The target is a PII-uridylyltransferase/glutamine-synthetase adenylyltransferase domain-containing protein.

Target sequence: MLDVYFATRYLQLRDRVPDEDDDRSTRGVLDRLYEAGSIETEDYAAMRDGYALLRALEHHLRLIVGRSTKLPATDHPALRDLARKLNYASANHLTEDLSAHMKKIRAAYDHITKG

Starting nanobody, numbered sequentially along the chain: QVQLQESGGGLVQPGGSLRLSCAASGSTDNIYLVGWYRQDPGKGRELVALIKSNGKPGYAGSVKGRFTISRDNAKNTVYLEMSSLKPEDTAVYYCNAEVGYGYDLYPNFWGQGTQVTVSS

Folding the sequences together gives this model.
Amino acid sequence: MLDVYFATRYLQLRDRVPDEDDDRSTRGVLDRLYEAGSIETEDYAAMRDGYALLRALEHHLRLIVGRSTKLPATDHPALRDLARKLNYASANHLTEDLSAHMKKIRAAYDHITKG
Amino acid sequence: QVQLQESGGGLVQPGGSLRLSCAASGSTDNIYLVGWYRQDPGKGRELVALIKSNGKPGYAGSVKGRFTISRDNAKNTVYLEMSSLKPEDTAVYYCNAEVGYGYDLYPNFWGQGTQVTVSS
Repeated sequence: MLDVYFATRYLQLRDRVPDEDDDRSTRGVLDRLYEAGSIETEDYAAMRDGYALLRALEHHLRLIVGRSTKLPATDHPALRDLARKLNYASANHLTEDLSAHMKKIRAAYDHITKG
Repeated sequence: QVQLQESGGGLVQPGGSLRLSCAASGSTDNIYLVGWYRQDPGKGRELVALIKSNGKPGYAGSVKGRFTISRDNAKNTVYLEMSSLKPEDTAVYYCNAEVGYGYDLYPNFWGQGTQVTVSS
């Protein structure tokens, strides 16, 4: 989450891509940066796909375990339920896929901020 | 609801070509972006190419210059023309359609996948 937020803010400042008055969402900023040519396709996709999964987790966990956005242990019932709802074979597969997305987001962040 | 049907996969030799098709049906008016992804067994799905509703294509570096994504709005179909195929292109290829803007959660829909196998 933070890597996506900071990368989008960095690119907005670097390339002078402003916020829209009625759409300041991270997803909307990502889309505008991509249209402006400020972010390459692979980096855009990595951040877009990883952000979508992170938001789904945050939304679902908030509905089940209150306001916490921290991932519970892999044997936690809420994580198993979320994995089933998102069509993962197990909570371990969900956490492995999340880790893969976070690595791709970090790689995109490093590519964007370090050139 | 959007339903996606992939077709065009198969077995080809290295250097060969295939064209994948992704036919969309249902509530297709709000499709914002269509992407092709591929997946090796035991790995996550990897972006291959995407095309936005305005026709703008984008490609992963590993396929740039070899693959071409295009759309036929009259048929609600997105194509992936694959050429100069390599064994590392072997995967199940999935189509994904993302609909509209909304909250931070953008609904998307997946097809069933089509197998592409490149081997000598």

The structures and binding effects described here, however plausible, were computed rather than measured.

## Mutant 1: positions 58, 98 and 106

G58R+E98T+Y106I was a probable impairment relative to the starting nanobody, which remained the working design. In CDR3, E98 had formed salt bridges with target R27 and R48, and Y106 had rested against R27. The mutant could not be placed reliably on the target. Removing an acid from between two arginines is a plausible cause, as is crowding by the new R58.

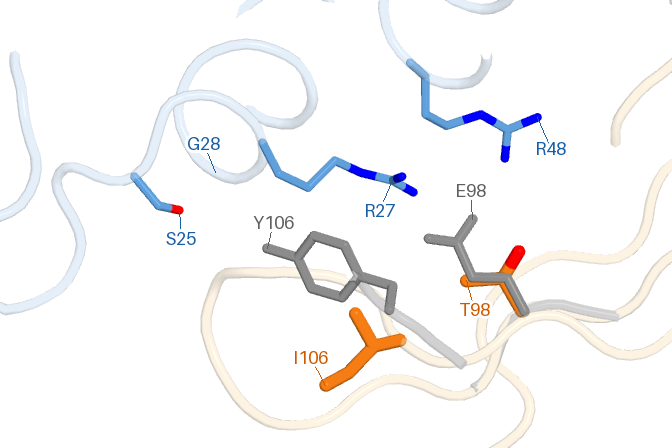
Y106I and E98T laid onto the earlier pose near target R27 and R48, with old side chains gray, new ones orange and target residues blue. Here and below, any dashes link polar atoms that lie close in one sampled model; a bond that most other predictions lack is treated as absent in the text.

## Mutant 2: positions 54, 59 and 105

As far as predicted binding went, N54R+Y59N+L105V was detrimental. The binder's N54 and Y59 had only grazed the target, whereas L105 had lain along a target helix at R55, A56 and H59. Valine may be too short to cover that surface, but without a dependable pose the three changes could not be separated.

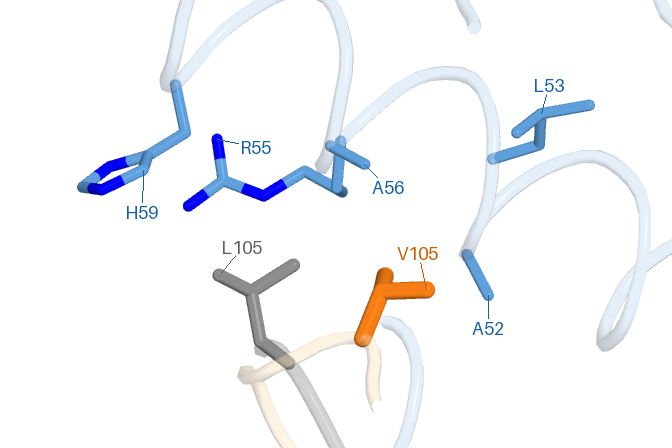
L105V beside target R55, A56 and H59.

## Mutant 3: positions 50 and 106

Against the target, L50I+Y106A made for an essentially unchanged binder in the prediction, and was not kept. I50 met the same target residues as the leucine: Y34, T41 and Y44. A106 gave up the tyrosine's contact with target R27, the binder's K56 stopped packing against Y34, and its E98 lost the salt bridge to target R48, all at little apparent cost.

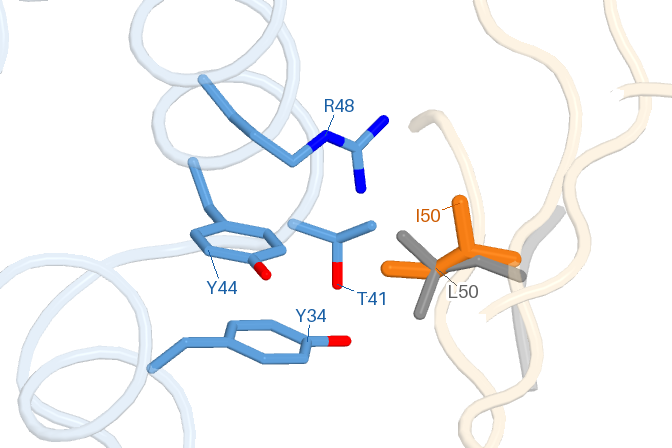
L50I among target Y34, T41 and Y44.

## Mutant 4: the CDR2 lysines

The K52L+K56L variant showed poorer predicted binding. K52 had paired with target E35, K56 had hydrogen-bonded to the backbone of target Y34, and both had leaned on that tyrosine. No convincing pose emerged, perhaps because leucine can make neither polar interaction, though the pair did not show which lysine mattered.

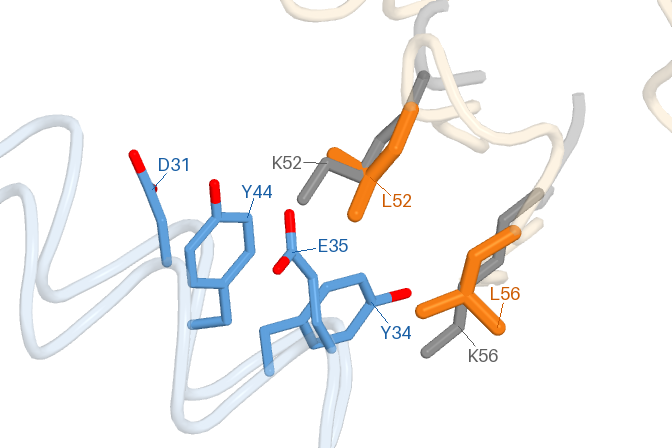
K52L and K56L near target D31, Y34, E35 and Y44.

## Mutant 5: a change in each CDR

Our model suggested that Y32K+K56L+P107I greatly enhanced recognition of the target, and this became the working design. I107 reached target L86, where proline had made no lasting contact. L56 gave up the lysine's hydrogen bond but lay against target Y34 and E35, while K32 let go of target D31.

Elsewhere, the binder's L33 met target Y44, its Y103 gained a backbone hydrogen bond to target R55, and its D104 traded a salt bridge with R55 for contact with target S25. The new hydrophobic pairing at 107 is an attractive explanation, but no change was tested alone.

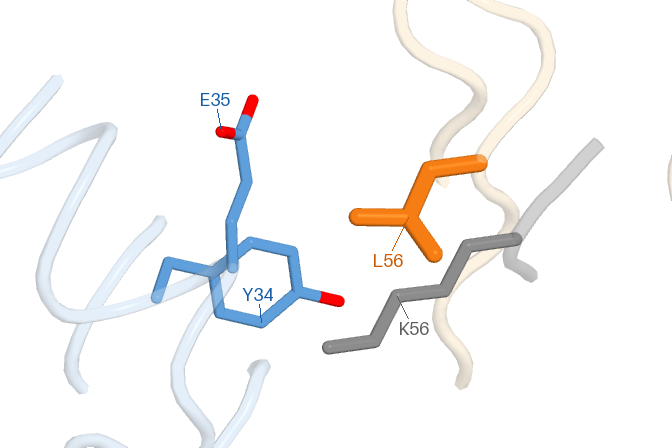
K56L beside target Y34 and E35.

## Mutant 6: positions 52 and 54

K52F+N54D was a probable impairment, and a large one. In the working design, K52 bridged target D31 and E35 and hydrogen-bonded to Y44, while the binder's N54 bonded to E35. The mutant had no trustworthy pose. Removing a positive charge and adding a negative one presumably suited this acidic patch badly.

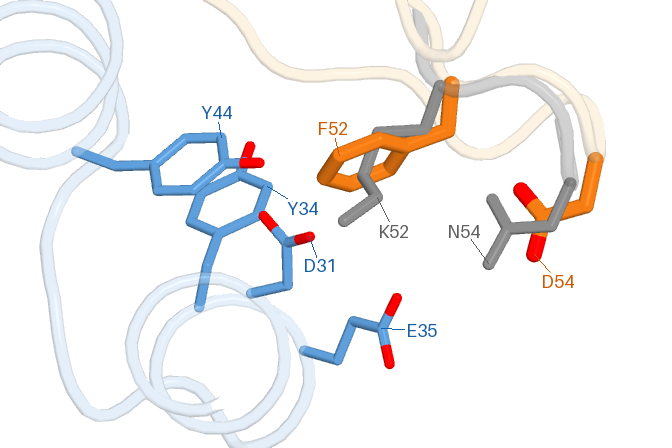
K52F and N54D laid onto the earlier pose near target D31, Y34, E35 and Y44.

## Mutant 7: positions 32, 105 and 108

For computed binding, K32Y+L105G+N108S was detrimental. The restored Y32 hydrogen-bonded to target D31, and S108 remained marginal. G105 lost the leucine's packing against target R55 and H59, and the binder's Y103 lost its backbone bond to R55. New contacts elsewhere in CDR3 did not compensate, possibly because glycine both uncovered the helix and loosened the loop.

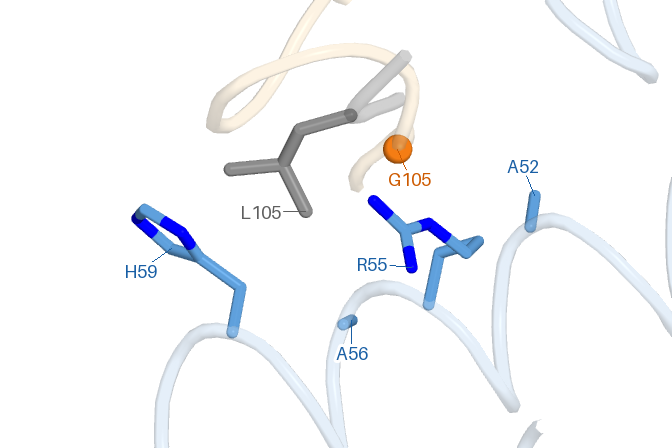
L105G facing target A52, R55, A56 and H59.

## Mutant 8: positions 58, 104 and 105

G58I+D104E+L105Y made for a worse binder in the model, although each new side chain found partners. I58 met target Y34 and Y44, E104 added a salt bridge to target R55, and Y105 hydrogen-bonded to target H60. Meanwhile the binder's L33, L47 and L50 lost contact with target Y44, E42 and Y34, respectively. The added bulk may have displaced packing that was worth more.

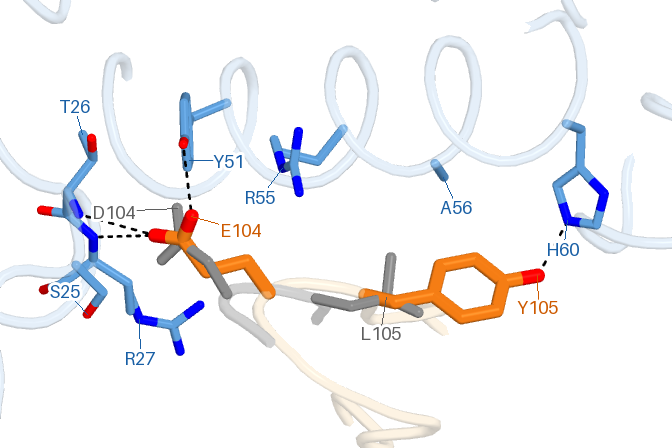
D104E and L105Y near target S25, Y51, R55 and H60.

## Mutant 9: positions 103, 104 and 108

The Y103F+D104P+N108L variant showed much poorer predicted binding. D104 had hydrogen-bonded to target S25, Y51 and the backbone of R27, and proline kept none of this. The backbone bond from position 103 to target R55 also disappeared, as did L105's packing on that arginine. Losing the aspartate's network seems the likeliest cause, perhaps compounded by proline reshaping the loop.

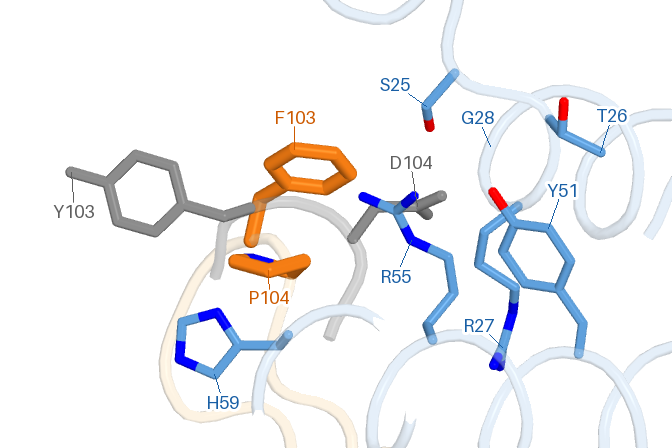
D104P and Y103F near target S25, R27, Y51 and R55.

## Mutant 10: positions 50, 54 and 103

Our model suggested that L50V+N54A+Y103V severely hindered recognition. V50 fell away from target Y34, T41 and Y44, and A54 lost the hydrogen bond to target E35. The binder's K52 and L56 also came off Y34. Since V103 kept its backbone bond to target R55, the damage probably lay mainly in CDR2.

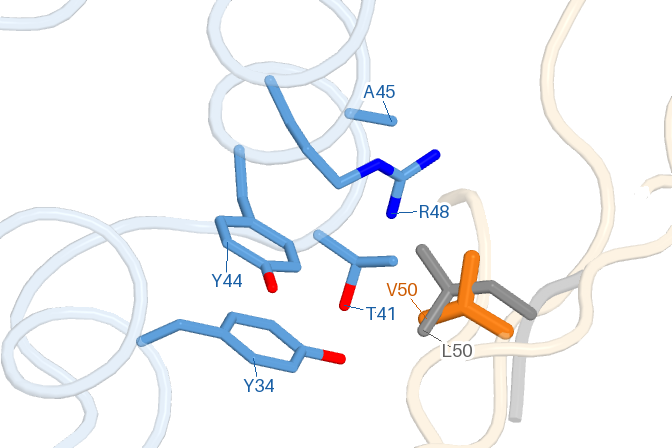
L50V near target Y34, T41, Y44 and R48.

## Mutant 11: positions 50 and 106 again

L50I+Y106A was a probable improvement this time, and both changes joined the working design. I50 retained target Y34, T41 and Y44, and A106 now stayed against target R27. The binder's D104 gained packing on R27 and a hydrogen bond to the backbone of target T26, although K52 lost its salt bridge to target E35.

A smaller residue at 106 may have let D104 settle closer. The same pair had been neutral in mutant 3, so its value apparently depended on the changes inherited from mutant 5.

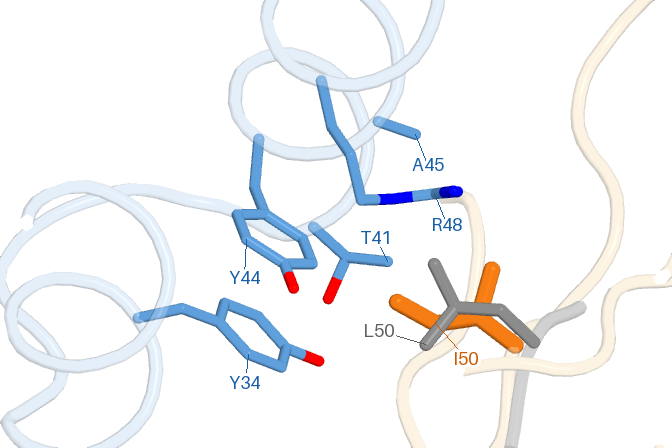
L50I beside target Y34, T41, Y44 and A45.

## Mutant 12: positions 50 and 105

In terms of expected binding, I50M+L105Q was detrimental. Both new residues kept their predecessors' partners, while the binder's Y103 exchanged its bond to target R55 for one to the backbone of target S25. The contacts explain little here, though methionine's flexibility or glutamine's polarity could have carried a cost.

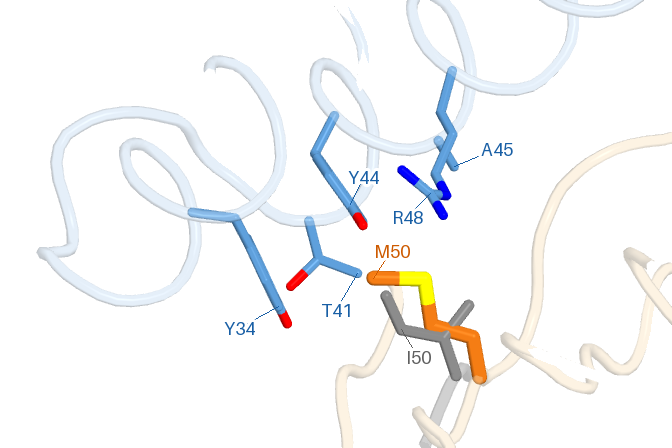
I50M among target Y34, T41 and Y44.

## Mutant 13: positions 98, 105 and 106

Against the target, E98H+L105Y+A106F made for a far worse binder in the prediction. H98 hydrogen-bonded to target R48 and D49 but gave up the salt bridges to R27 and R48. Y105 reached target H60, and F106 spread over target R27, R48 and A52. Charge pairing at 98 may have mattered more than the extra contacts, or the two aromatic rings may have shifted the loop.

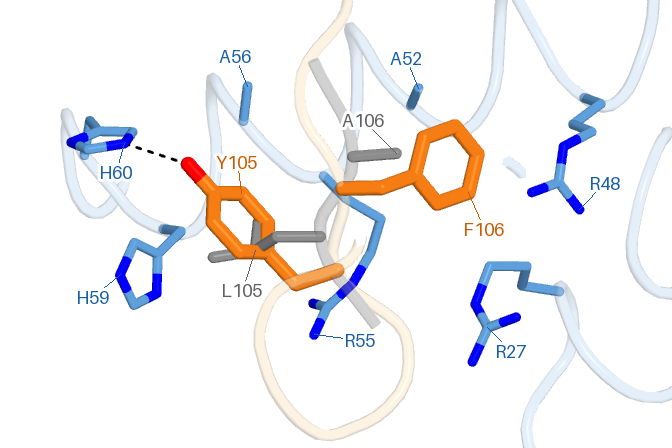
L105Y and A106F near target R27, R48, R55 and H60.

## Mutant 14: positions 58 and 59

The G58L+Y59L variant showed much poorer computed binding and could not be positioned with confidence. G58 had only brushed target Y34 and T41, and Y59 only T41, so lost contacts hardly account for this. The site may lack room for leucine at 58, or Y59 may support the shape of CDR2.

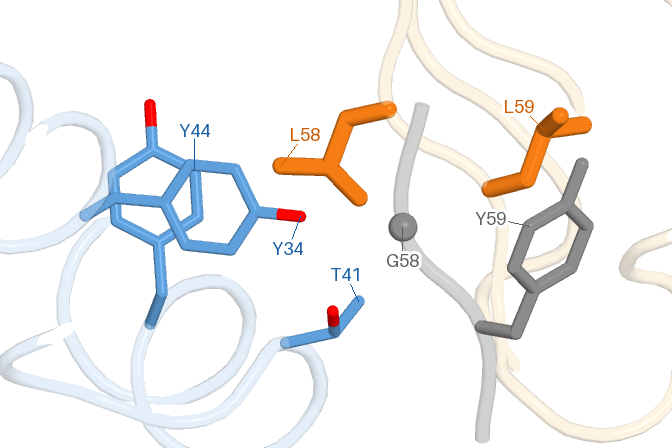
G58L and Y59L near target Y34, T41 and Y44.

## Mutant 15: positions 56 and 58

Our model suggested that L56Y+G58K strongly hindered recognition. L56 had rested on target Y34 and E35, with G58 also close to Y34. Two larger side chains may have crowded that tyrosine, but there was no reliable pose to confirm it.

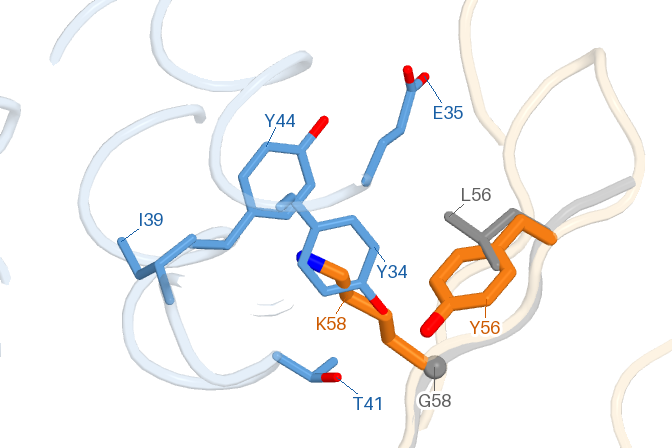
G58K and L56Y laid onto the earlier pose near target Y34, E35 and T41.

## Mutant 16: positions 58 and 106

G58S+A106G was a probable impairment, and a severe one, again without a credible pose. Glycine at 106 removed the methyl group beside target R27 and may have made CDR3 too mobile. Alternatively, even serine may disturb the close approach of position 58 to target Y34 and T41.

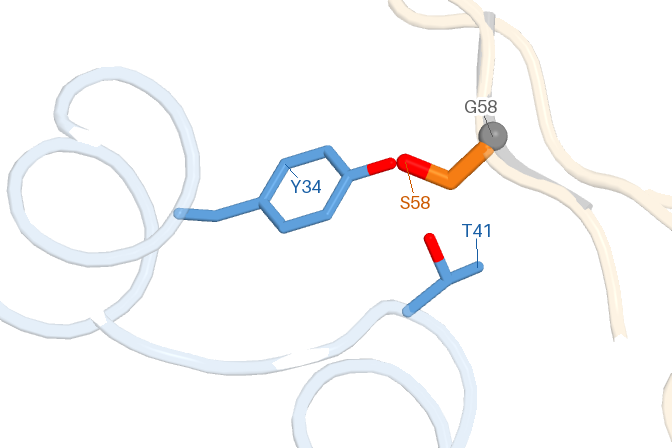
G58S beside target Y34 and T41.

## The final design

The best design was mutant 11, carrying Y32K+L50I+K56L+Y106A+P107I. It was predicted to bind far better than the starting nanobody, with moderate confidence in the modelled interface.

Final sequence: QVQLQESGGGLVQPGGSLRLSCAASGSTDNIKLVGWYRQDPGKGRELVAIIKSNGLPGYAGSVKGRFTISRDNAKNTVYLEMSSLKPEDTAVYYCNAEVGYGYDLAINFWGQGTQVTVSS

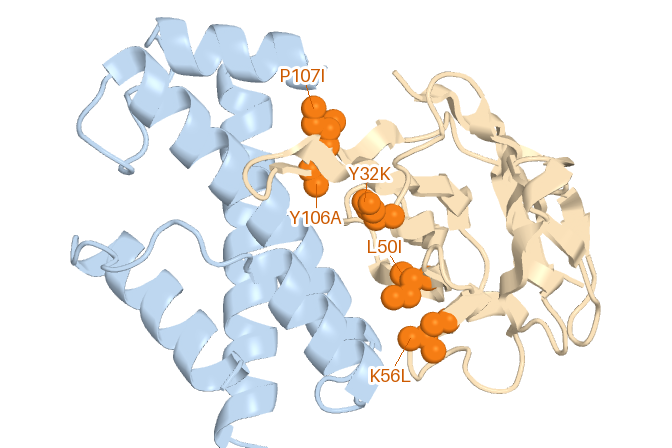
The whole final complex, with the target pale blue, the binder pale orange and the side chains that differ from the start as orange spheres.

## What the predictions favor

In CDR2, the predictions favor aliphatic residues around target Y34: isoleucine or leucine at 50, and leucine at 56. Beside them, K52 and N54 offer a positive charge and hydrogen-bond donors to the acidic patch at target D31 and E35. The framework residues Y37, R45, L47 and A60 also contact the target but were never varied.

In CDR3, they favor glutamate at 98 between target R27 and R48, and aspartate at 104 to bond with target S25, Y51 and the backbone of T26 and R27. Modest hydrophobic side chains complete the surface: leucine at 105 on target R55 and H59, alanine at 106 on target R27, and isoleucine at 107 on target L86.

They disfavor removing the charges at 52, 98 or 104, shortening residue 50, and replacing G58 or L105, even when a larger residue adds contacts. Because every mutant combined several changes, each of these preferences is an inference, best retested whenever the neighboring residues change.